# Reading a minibinder interface on a codling moth enzyme

A tryptophan on a loop of the target lays its broad ring beside the track where a binder strand runs between the target's own strands. The target is beta-1,4-N-acetylgalactosaminyltransferase bre-4-like isoform X1 from Cydia pomonella, possibly a single domain of it.

Target sequence: MKQHMEYGIFIIEQAGTHPFNRGQLMNVGFLESQKMGSWECFIFHDVDLLPLDRRNLYQCGEQPRHLAAAVDTWDFKLPYDNLFGGVTAITLKQFKKVNGFSNRYWGWGGEDDDMFRRLWMMGYRITRYNMSVARYAMLRHSEAVPNPKRIHHLTRTKKKFKEDGLSSLKHVVIKRNLHQLYKHIIVNLKWEVDNIELLYLANMLFGDKL

Starting minibinder, 71 residues: MEYRPRRAPLRGGNNQRLPIIAVTDSNNDFSDEELEEYLDLAVEVLVALIEGDDSFEELVERFIRRFRRRR

Structure prediction before any mutation:
Amino acid sequence: MKQHMEYGIFIIEQAGTHPFNRGQLMNVGFLESQKMGSWECFIFHDVDLLPLDRRNLYQCGEQPRHLAAAVDTWDFKLPYDNLFGGVTAITLKQFKKVNGFSNRYWGWGGEDDDMFRRLWMMGYRITRYNMSVARYAMLRHSEAVPNPKRIHHLTRTKKKFKEDGLSSLKHVVIKRNLHQLYKHIIVNLKWEVDNIELLYLANMLFGDKL
Amino acid sequence: MEYRPRRAPLRGGNNQRLPIIAVTDSNNDFSDEELEEYLDLAVEVLVALIEGDDSFEELVERFIRRFRRRR
């Protein structure tokens, strides 16, 4: 019977000048961590969120868990029911079943809502710890437009997520630095935006009128 | 590069093996040295949380005081 848990900390840094692509970087972290061991639970973490309560256990359940539910900049309140951003716990089985994050969300927002929809379509339900436990401080503010609008059209087809995710990931590792407590991996991401993706980006700005 | 997983006492009854995958970009306002300091301290907080270390609250307060200054 095991009497301990094993964990690792991987920091994935996007190099270059293309817009931030959180989903693709999380997929890179998944692949790079797989080179280093067998993992059952994945904690996907924004570097700007700091946990505030020691009772906030970083572990997975049978359902995906949204860990960063009570963020101080939002007055420790959940801004909308289906939020799945910031810090999440997703099992190996769950992550593979949905083909990971989308690689197609360049710039701020959308990839977390896309992941929620992937999980929902596969029969999963989001779970959360008590809001008094799931408390985080936001250390840096984004000036990006809030994400909740205009994205529902892109994530609904099983054909799309089968083609976009772990199965289509392309990246180039520039450097791997081993620190005492974590591994720091610097990567270039391949910029691939086609006409359909440009329509998606336009739809996010203008909604269903496109 | 020989990375080995760290070990922590069980908390909450699960013995799952987990990577924590955190992401950032190079377009932040930090110099390379400032980013490394930020990441080192952020990871120290995470390690203290996961391992149940008594220093967790002190590390959280120190990190906030150091990196969350108003302009």
């Amino acid at each position: 019977m095991k009497q301990h848990m094993e964990y690792g900390i991987f920091i994935i840094e996007q190099a270059g000048t293309h817009p931030f692509n959180r989903g693709q970087l999380m997929n890179v972290g998944f692949l790079e961590s797989q080179k280093m061991g067998s993992w059952e639970c994945f904690i996907f973490h924004d570097v700007d969120l700091l946990p505030l309560d020691r009772r906030n256990l970083y572990q997975c359940g049978e359902q995906p868990r949204h860990l960063a539910a009570a963020v101080d900049t939002w007055d420790f309140k959940l801004p909308y029911d289906n939020l799945f951003g910031g810090v999440t716990a997703i099992t190996l089985k769950q992550f593979k079943k949905v083909n990971g994050f989308s690689n197609r969300y360049w710039g701020w927002g959308g990839e977390d809502d896309d992941m929620f929809r992937r999980l929902w379509m596969m029969g999963y339900r989001i779970t959360r710890y008590n809001m008094s436990v799931a408390r985080y401080a936001m250390l840096r503010h984004s000036e990006a437009v809030p994400n909740p609008k205009r994205i529902h059209h892109l994530t609904r087809t099983k054909k799309k997520f089968k083609e976009d995710g772990l199965s289509s990931l392309k990246h180039v590792v520039i450097k791997r630095n081993l620190h005492q407590l974590y591994k720091h991996i610097i990567v270039n991401l391949k910029w691939e935006v086609d006409n359909i993706e440009l329509l998606y980006l336009a739809n996010m700005l203008f909604g269903d009128k496109l | 590069m020989e990375y080995r997983p760290r070990r922590a006492p069980l908390r909450g009854g699960n013995n799952q093996r987990l990577p924590i995958i955190a992401v950032t970009d190079s377009n932040n306002d930090f110099s390379d040295e400032e980013l490394e300091e930020y990441l080192d301290l952020a990871v120290e907080v995470l390690v203290a949380l996961i391992e149940g270390d008594d220093s967790f609250e002190e590390l959280v307060e120190r990190f906030i005081r150091r990196f969350r200054r108003r302009r």

That tryptophan is the target's Trp39. The binder's second strand passes it, its short first strand pairs with the target around Tyr7, and its helices cover the surface around target Leu50 and Leu181. All structures and outcomes here are computed, and none is confirmed by experiment.

Each candidate adds substitutions to the reference, the best design so far, and these carry forward only if it becomes the new reference.

## 1. Y3W, N15D and V23A

Q: What follows from Y3W and N15D in the binder's loops, with V23A in its second strand?

A: Predicted affinity increases, and this candidate becomes the reference. Binder Trp3 gives up tyrosine's hydrogen bond to the target's Ile9 backbone but reaches Trp39. Binder Asp15 only grazes target Met5, while Ala23 stays against target Leu25 and Met26 but loses a backbone hydrogen bond to His45. The larger ring may suit its aromatic surroundings, though no substitution can be credited alone.

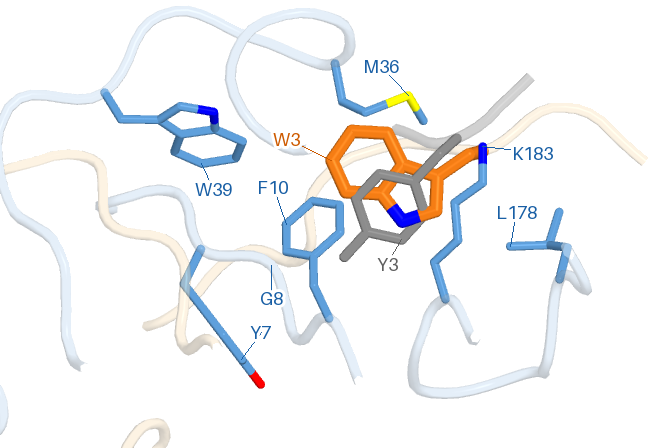
Y3W near target Phe10, Met36, Trp39 and Leu178, with the old side chain gray, the new one orange and target residues blue. These views use one predicted model apiece and draw its polar contacts as dashes; the text counts only contacts that most of the models share.

## 2. I21A, V43I and E51Q

Q: How does the binder fare with I21A in its second strand, plus V43I and E51Q in its first helix?

A: Its predicted affinity decreases. Binder Ile21 fills a pocket of target Met26, Gly29, Phe42 and Phe44, of which alanine reaches only Gly29. Binder Ile43 adds target Ile11, and Gln51 still hydrogen-bonds to target Tyr7. The emptied hydrophobic pocket is a plausible cause, although it is not tested separately.

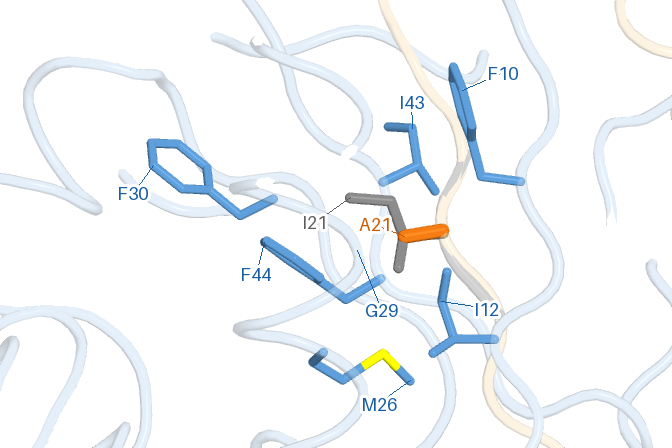
I21A among target Met26, Gly29, Phe30 and Phe44.

## 3. P19F

Q: What does P19F do on its own in the second strand?

A: It increases predicted affinity and joins the reference. Phenylalanine keeps proline's contacts with target Phe10, Ser33, Trp39 and Phe42, adds Gly8 and Ile9, and forms a backbone hydrogen bond with Cys41. Proline has no amide hydrogen to donate, so the gain probably reflects more complete strand pairing, perhaps with fuller packing.

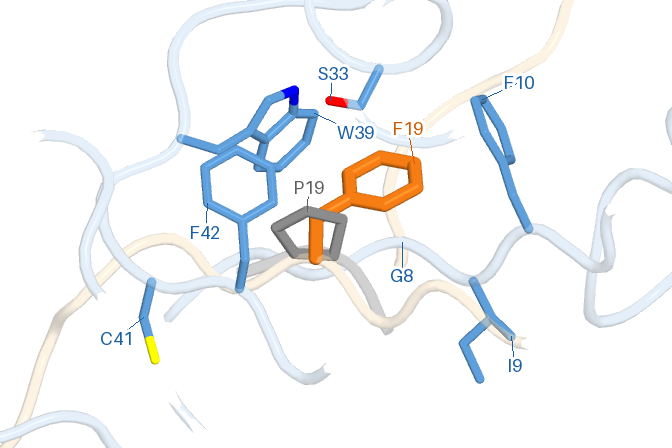
P19F with target Phe10, Trp39, Cys41 and Phe42.

## 4. R6V, R11Q and F63W

Q: Suppose the first strand takes R6V, the following loop R11Q and the second helix F63W. What then?

A: Predicted affinity decreases. Binder Val6 keeps its backbone pairing with target Tyr7 but loses the side-chain hydrogen bond there and the contact with Leu181. Binder Gln11 releases target Arg54, Leu57 and Gln59, while Trp63 adds target Ala137. Losing either arginine could be responsible.

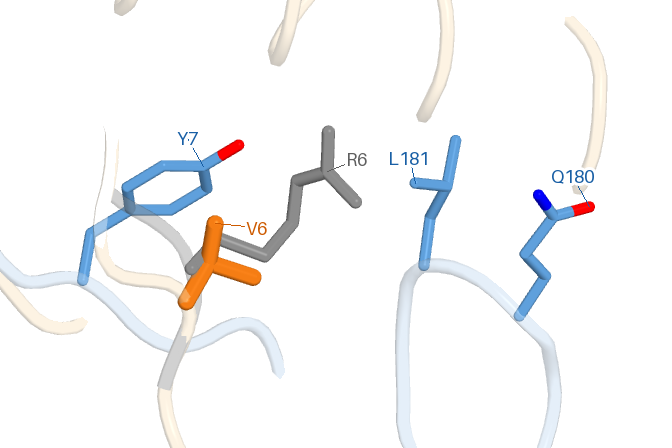
R6V beside target Tyr7, Gln180 and Leu181.

## 5. L46G

Q: What happens when L46G removes a side chain from the first helix?

A: Predicted affinity stays about the same, so the reference stands. Leucine rests against target His45, Pro51 and Tyr58, whereas glycine makes no lasting contact. Glycine also tends to destabilize helices, and the contacts do not explain why it is tolerated.

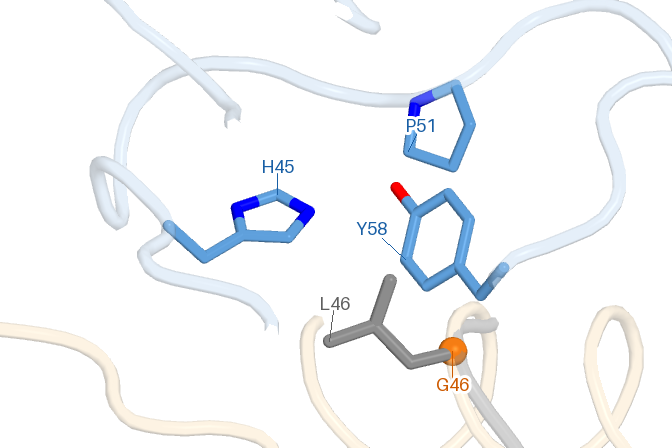
L46G opposite target His45, Pro51 and Tyr58.

## 6. R6F

Q: How does the first strand respond to an aromatic ring, with R6F?

A: There is little change in predicted affinity. Phenylalanine loses arginine's side-chain hydrogen bond to target Tyr7 but preserves the backbone pairing and still lies against Tyr7 and Leu181. That side-chain bond appears dispensable when the packing remains.

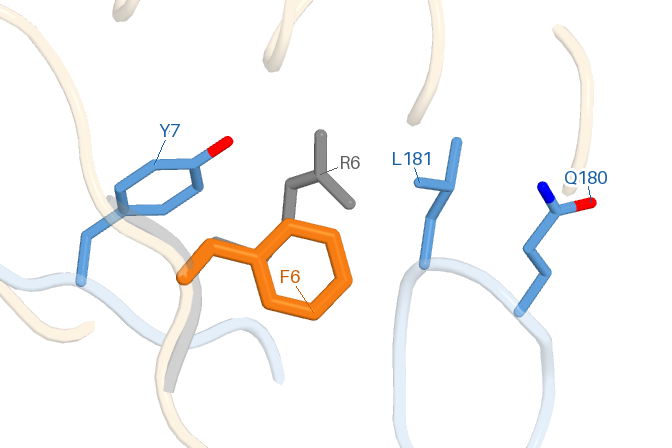
R6F next to target Tyr7, Gln180 and Leu181.

## 7. R11Q, R17F and I21S

Q: Where do the loop substitutions R11Q and R17F lead when combined with I21S in the second strand?

A: They lead to a decrease in predicted affinity. Binder Gln11 loses the hydrogen bond to the target's Arg54 backbone, and Phe17 cannot form arginine's salt bridge with target Glu6. Binder Ser21 keeps its strand pairing but vacates the hydrophobic pocket. Each loss could contribute, and those at positions 11 and 21 echo earlier decreases.

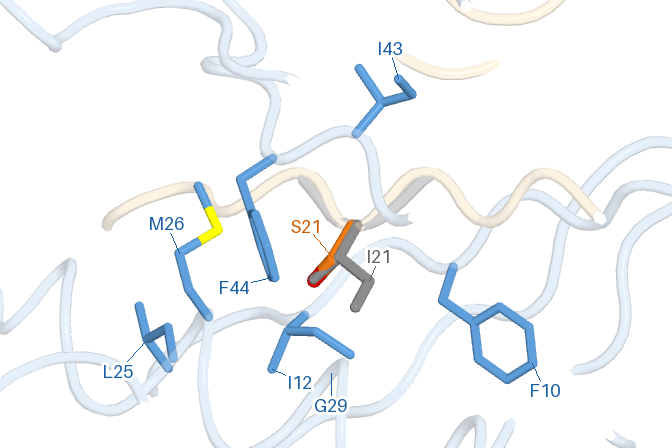
I21S among target Met26, Gly29, Ile43 and Phe44.

## 8. D25L, V43I and E51A

Q: What about D25L at the end of the second strand, with V43I and E51A in the first helix?

A: Predicted affinity holds roughly level. Binder Leu25 keeps target Phe20 and adds Gln14, binder Ile43 again reaches target Ile11, and Ala51 lets go of target Tyr7. Since V43I and the loss of binder Glu51 are tolerated here, I21A becomes the likelier cause of the decrease in candidate 2.

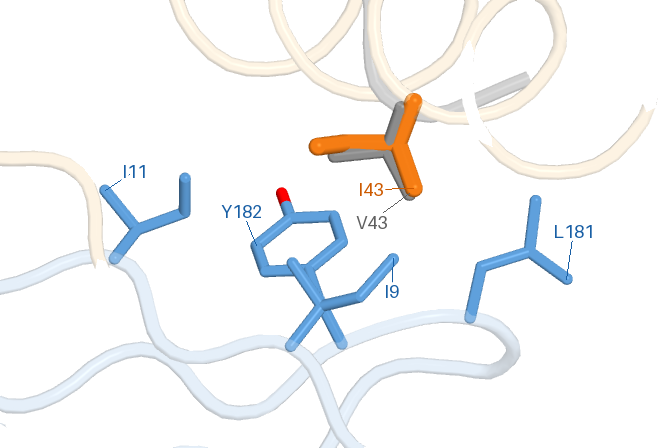
V43I against target Ile9, Ile11, Leu181 and Tyr182.

## 9. D15Q, R17K and R68W

Q: What is the effect of D15Q and R17K in the loop between the strands, together with R68W in the second helix?

A: They leave predicted affinity about where it is. The reference model has salt bridges from binder Asp15 to target Lys2 and from binder Arg68 to target Asp72, and both disappear. Binder Lys17, however, preserves the bridge to target Glu6, suggesting that either positive side chain can serve there.

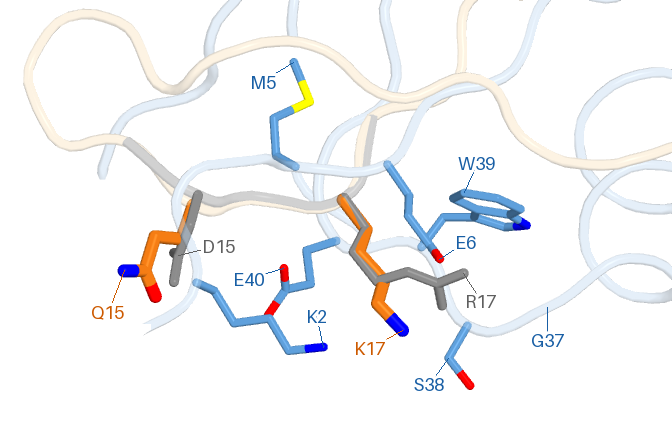
R17K and D15Q near target Lys2, Glu6, Trp39 and Glu40.

## 10. F19L, A23V and V43A

Q: How do F19L and A23V in the second strand combine with V43A in the first helix?

A: The candidate roughly matches the reference in predicted affinity. Binder Leu19 loses target Ile9 but keeps the aromatic neighbours and the Cys41 backbone bond. Binder Val23 regains its backbone bond to target His45, while Ala43 withdraws from target Ile9. Position 19 may not need a ring, though opposing effects could cancel.

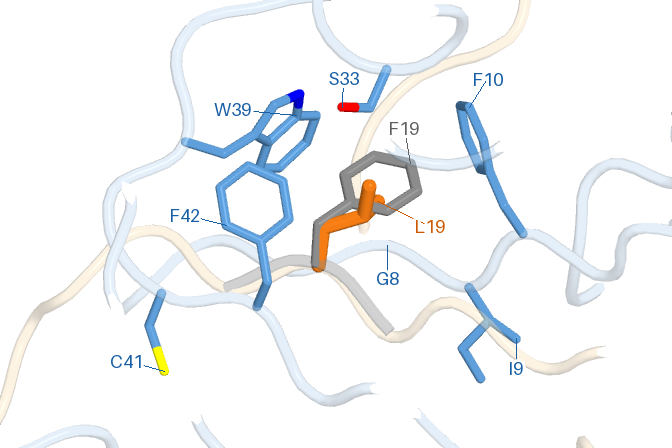
F19L with target Phe10, Trp39, Cys41 and Phe42.

## 11. F19M

Q: And what does F19M do alone?

A: Predicted affinity hardly moves. Like leucine, methionine gives up target Ile9 while retaining Gly8, Phe10, Ser33, Trp39, Phe42 and the backbone bond to Cys41. This supports the inference that a sizeable hydrophobic residue with a backbone amide hydrogen is enough.

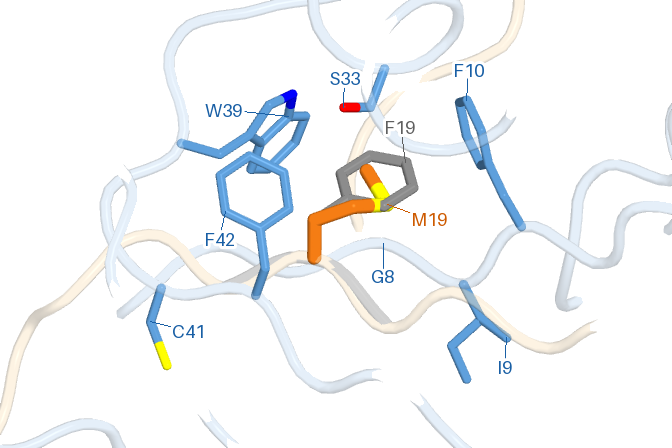
F19M amid target Gly8, Phe10, Ser33 and Trp39.

## 12. L18V, Y38F and V47R

Q: What results from L18V in the second strand, with Y38F and V47R in the first helix?

A: No clear shift in predicted affinity results. Binder Val18 loses target Tyr7 but still meets Met5, Cys41 and Ile43. Binder Phe38 forfeits a hydrogen bond to the target's Val47 backbone while its ring stays in contact, and binder Arg47 touches target Leu181 as valine does. Largely preserved packing may explain the tolerance.

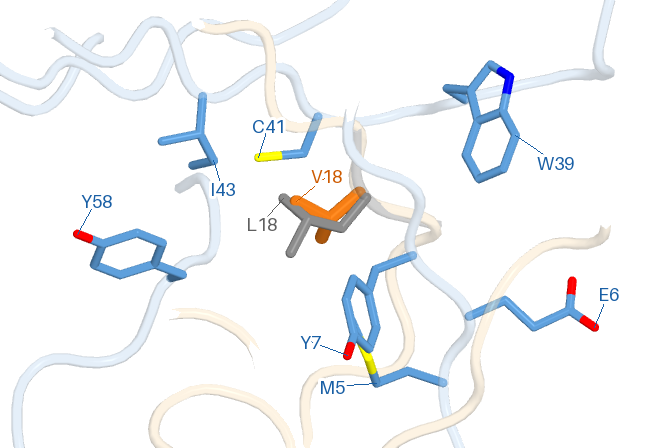
L18V beside target Met5, Tyr7, Cys41 and Ile43.

## 13. A8Q, R17Y and V45I

Q: Take A8Q in the first strand, R17Y in the loop and V45I in the first helix. How does this candidate compare?

A: Predicted affinity decreases. Binder Gln8 loses alanine's contact with target Tyr7, and Ile45 loses target Pro51. Binder Tyr17 lies against target Glu6 and Trp39 without a salt bridge. The missing charge fits candidate 7, but binder Arg11 also loses its contacts, so the cause remains uncertain.

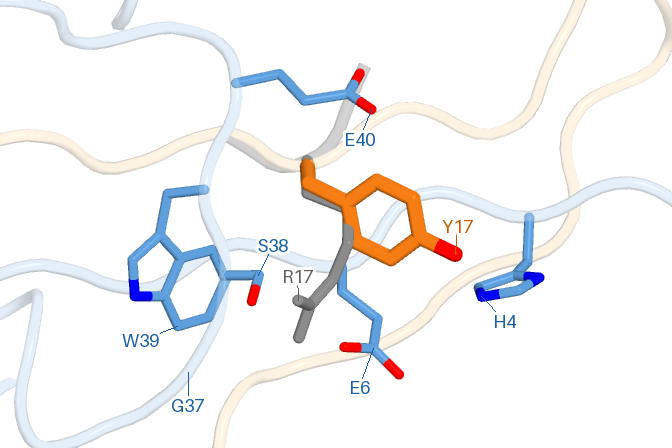
R17Y near target Glu6, Ser38, Trp39 and Glu40.

## 14. A8K, L18I and L39I

Q: What if the strands carry A8K and L18I, and the first helix L39I?

A: This combination decreases predicted affinity. Binder Lys8 and Ile18 both lose target Tyr7, and Ile18 also loses Met5, although binder Ile39 gains target Tyr182. As in candidate 13, a longer residue at position 8 accompanies the loss of binder Arg11's bond to target Arg54. Alanine may help the adjoining loop settle, but no candidate isolates this.

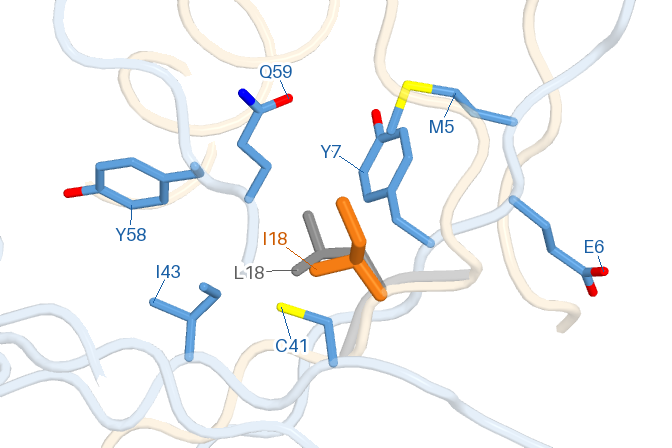
L18I with target Met5, Tyr7, Cys41 and Ile43.

## 15. D25S

Q: Does D25S, at the end of the second strand, make a difference?

A: Predicted affinity is essentially unchanged. Serine touches target Phe20 as aspartate does, and neighbouring binder Ser26 gains a hydrogen bond to target Glu13. The negative charge at position 25 seems unnecessary.

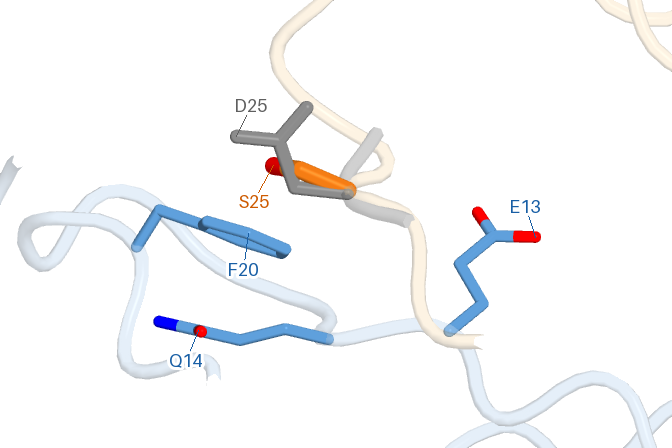
D25S beside target Glu13, Gln14 and Phe20.

## 16. R7Y

Q: What comes of R7Y in the first strand?

A: Much the same predicted affinity comes of it. The side chain trades target His4 for Glu6, while binder Arg17 moves its salt bridge from target Glu6 to Glu40. These exchanges may balance, with Arg17 still finding an acidic partner.

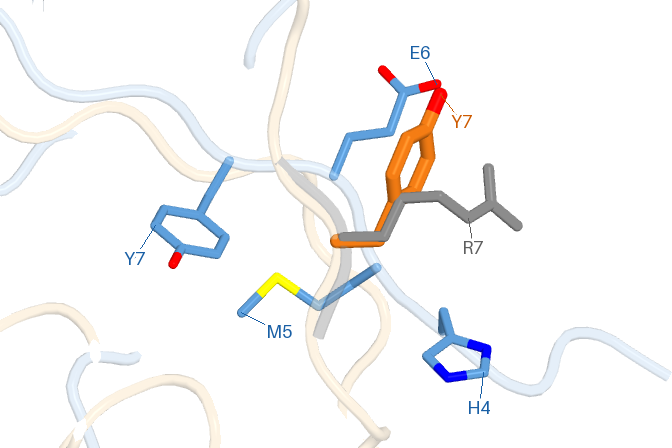
R7Y along target His4, Met5, Glu6 and Tyr7.

## 17. D25Y

Q: How does the end of the second strand take a large ring, with D25Y?

A: Predicted affinity remains close to that of the reference. Tyrosine keeps target Phe20, adds Gln14 and hydrogen-bonds to the His18 backbone. As with leucine here, extra contacts bring no evident benefit, suggesting a permissive position.

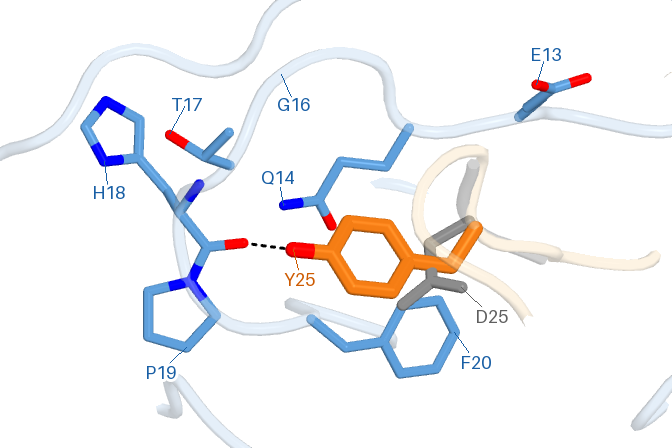
D25Y near target Gln14, His18 and Phe20.

## What the target asks of a binder

The best design is candidate 3, carrying Y3W, N15D, P19F and V23A. Its predicted affinity is far higher than that of the starting design, and its interface is modelled with confidence.

Final sequence: MEWRPRRAPLRGGNDQRLFIIAATDSNNDFSDEELEEYLDLAVEVLVALIEGDDSFEELVERFIRRFRRRR

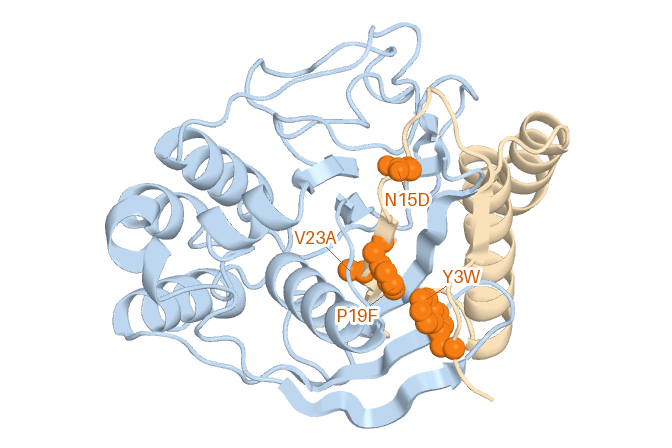
The whole final complex, with the target pale blue, the binder pale orange and side chains that differ from the start as orange spheres.

The predictions favor a binder strand, from positions 18 to 25, that pairs with target strands on both sides. The clearest lesson is at position 19, beside target Trp39: phenylalanine outperforms proline, and methionine or apparently leucine serves about as well.

Evidence from combined substitutions is less certain. It favors a bulky hydrophobic residue such as isoleucine at binder position 21, a positive charge at 17, arginine at 11 and a small residue at 8. Binder Trp3, Asp15 and Ala23 are supported only as a group. Binder position 25 accepts varied side chains, and positions 6, 7 and 46 each tolerate a single substitution without gain.

The predictions argue against proline at binder position 19 and, more tentatively, against small residues at 21, aromatic rings at 17, glutamine at 11 and long side chains at 8.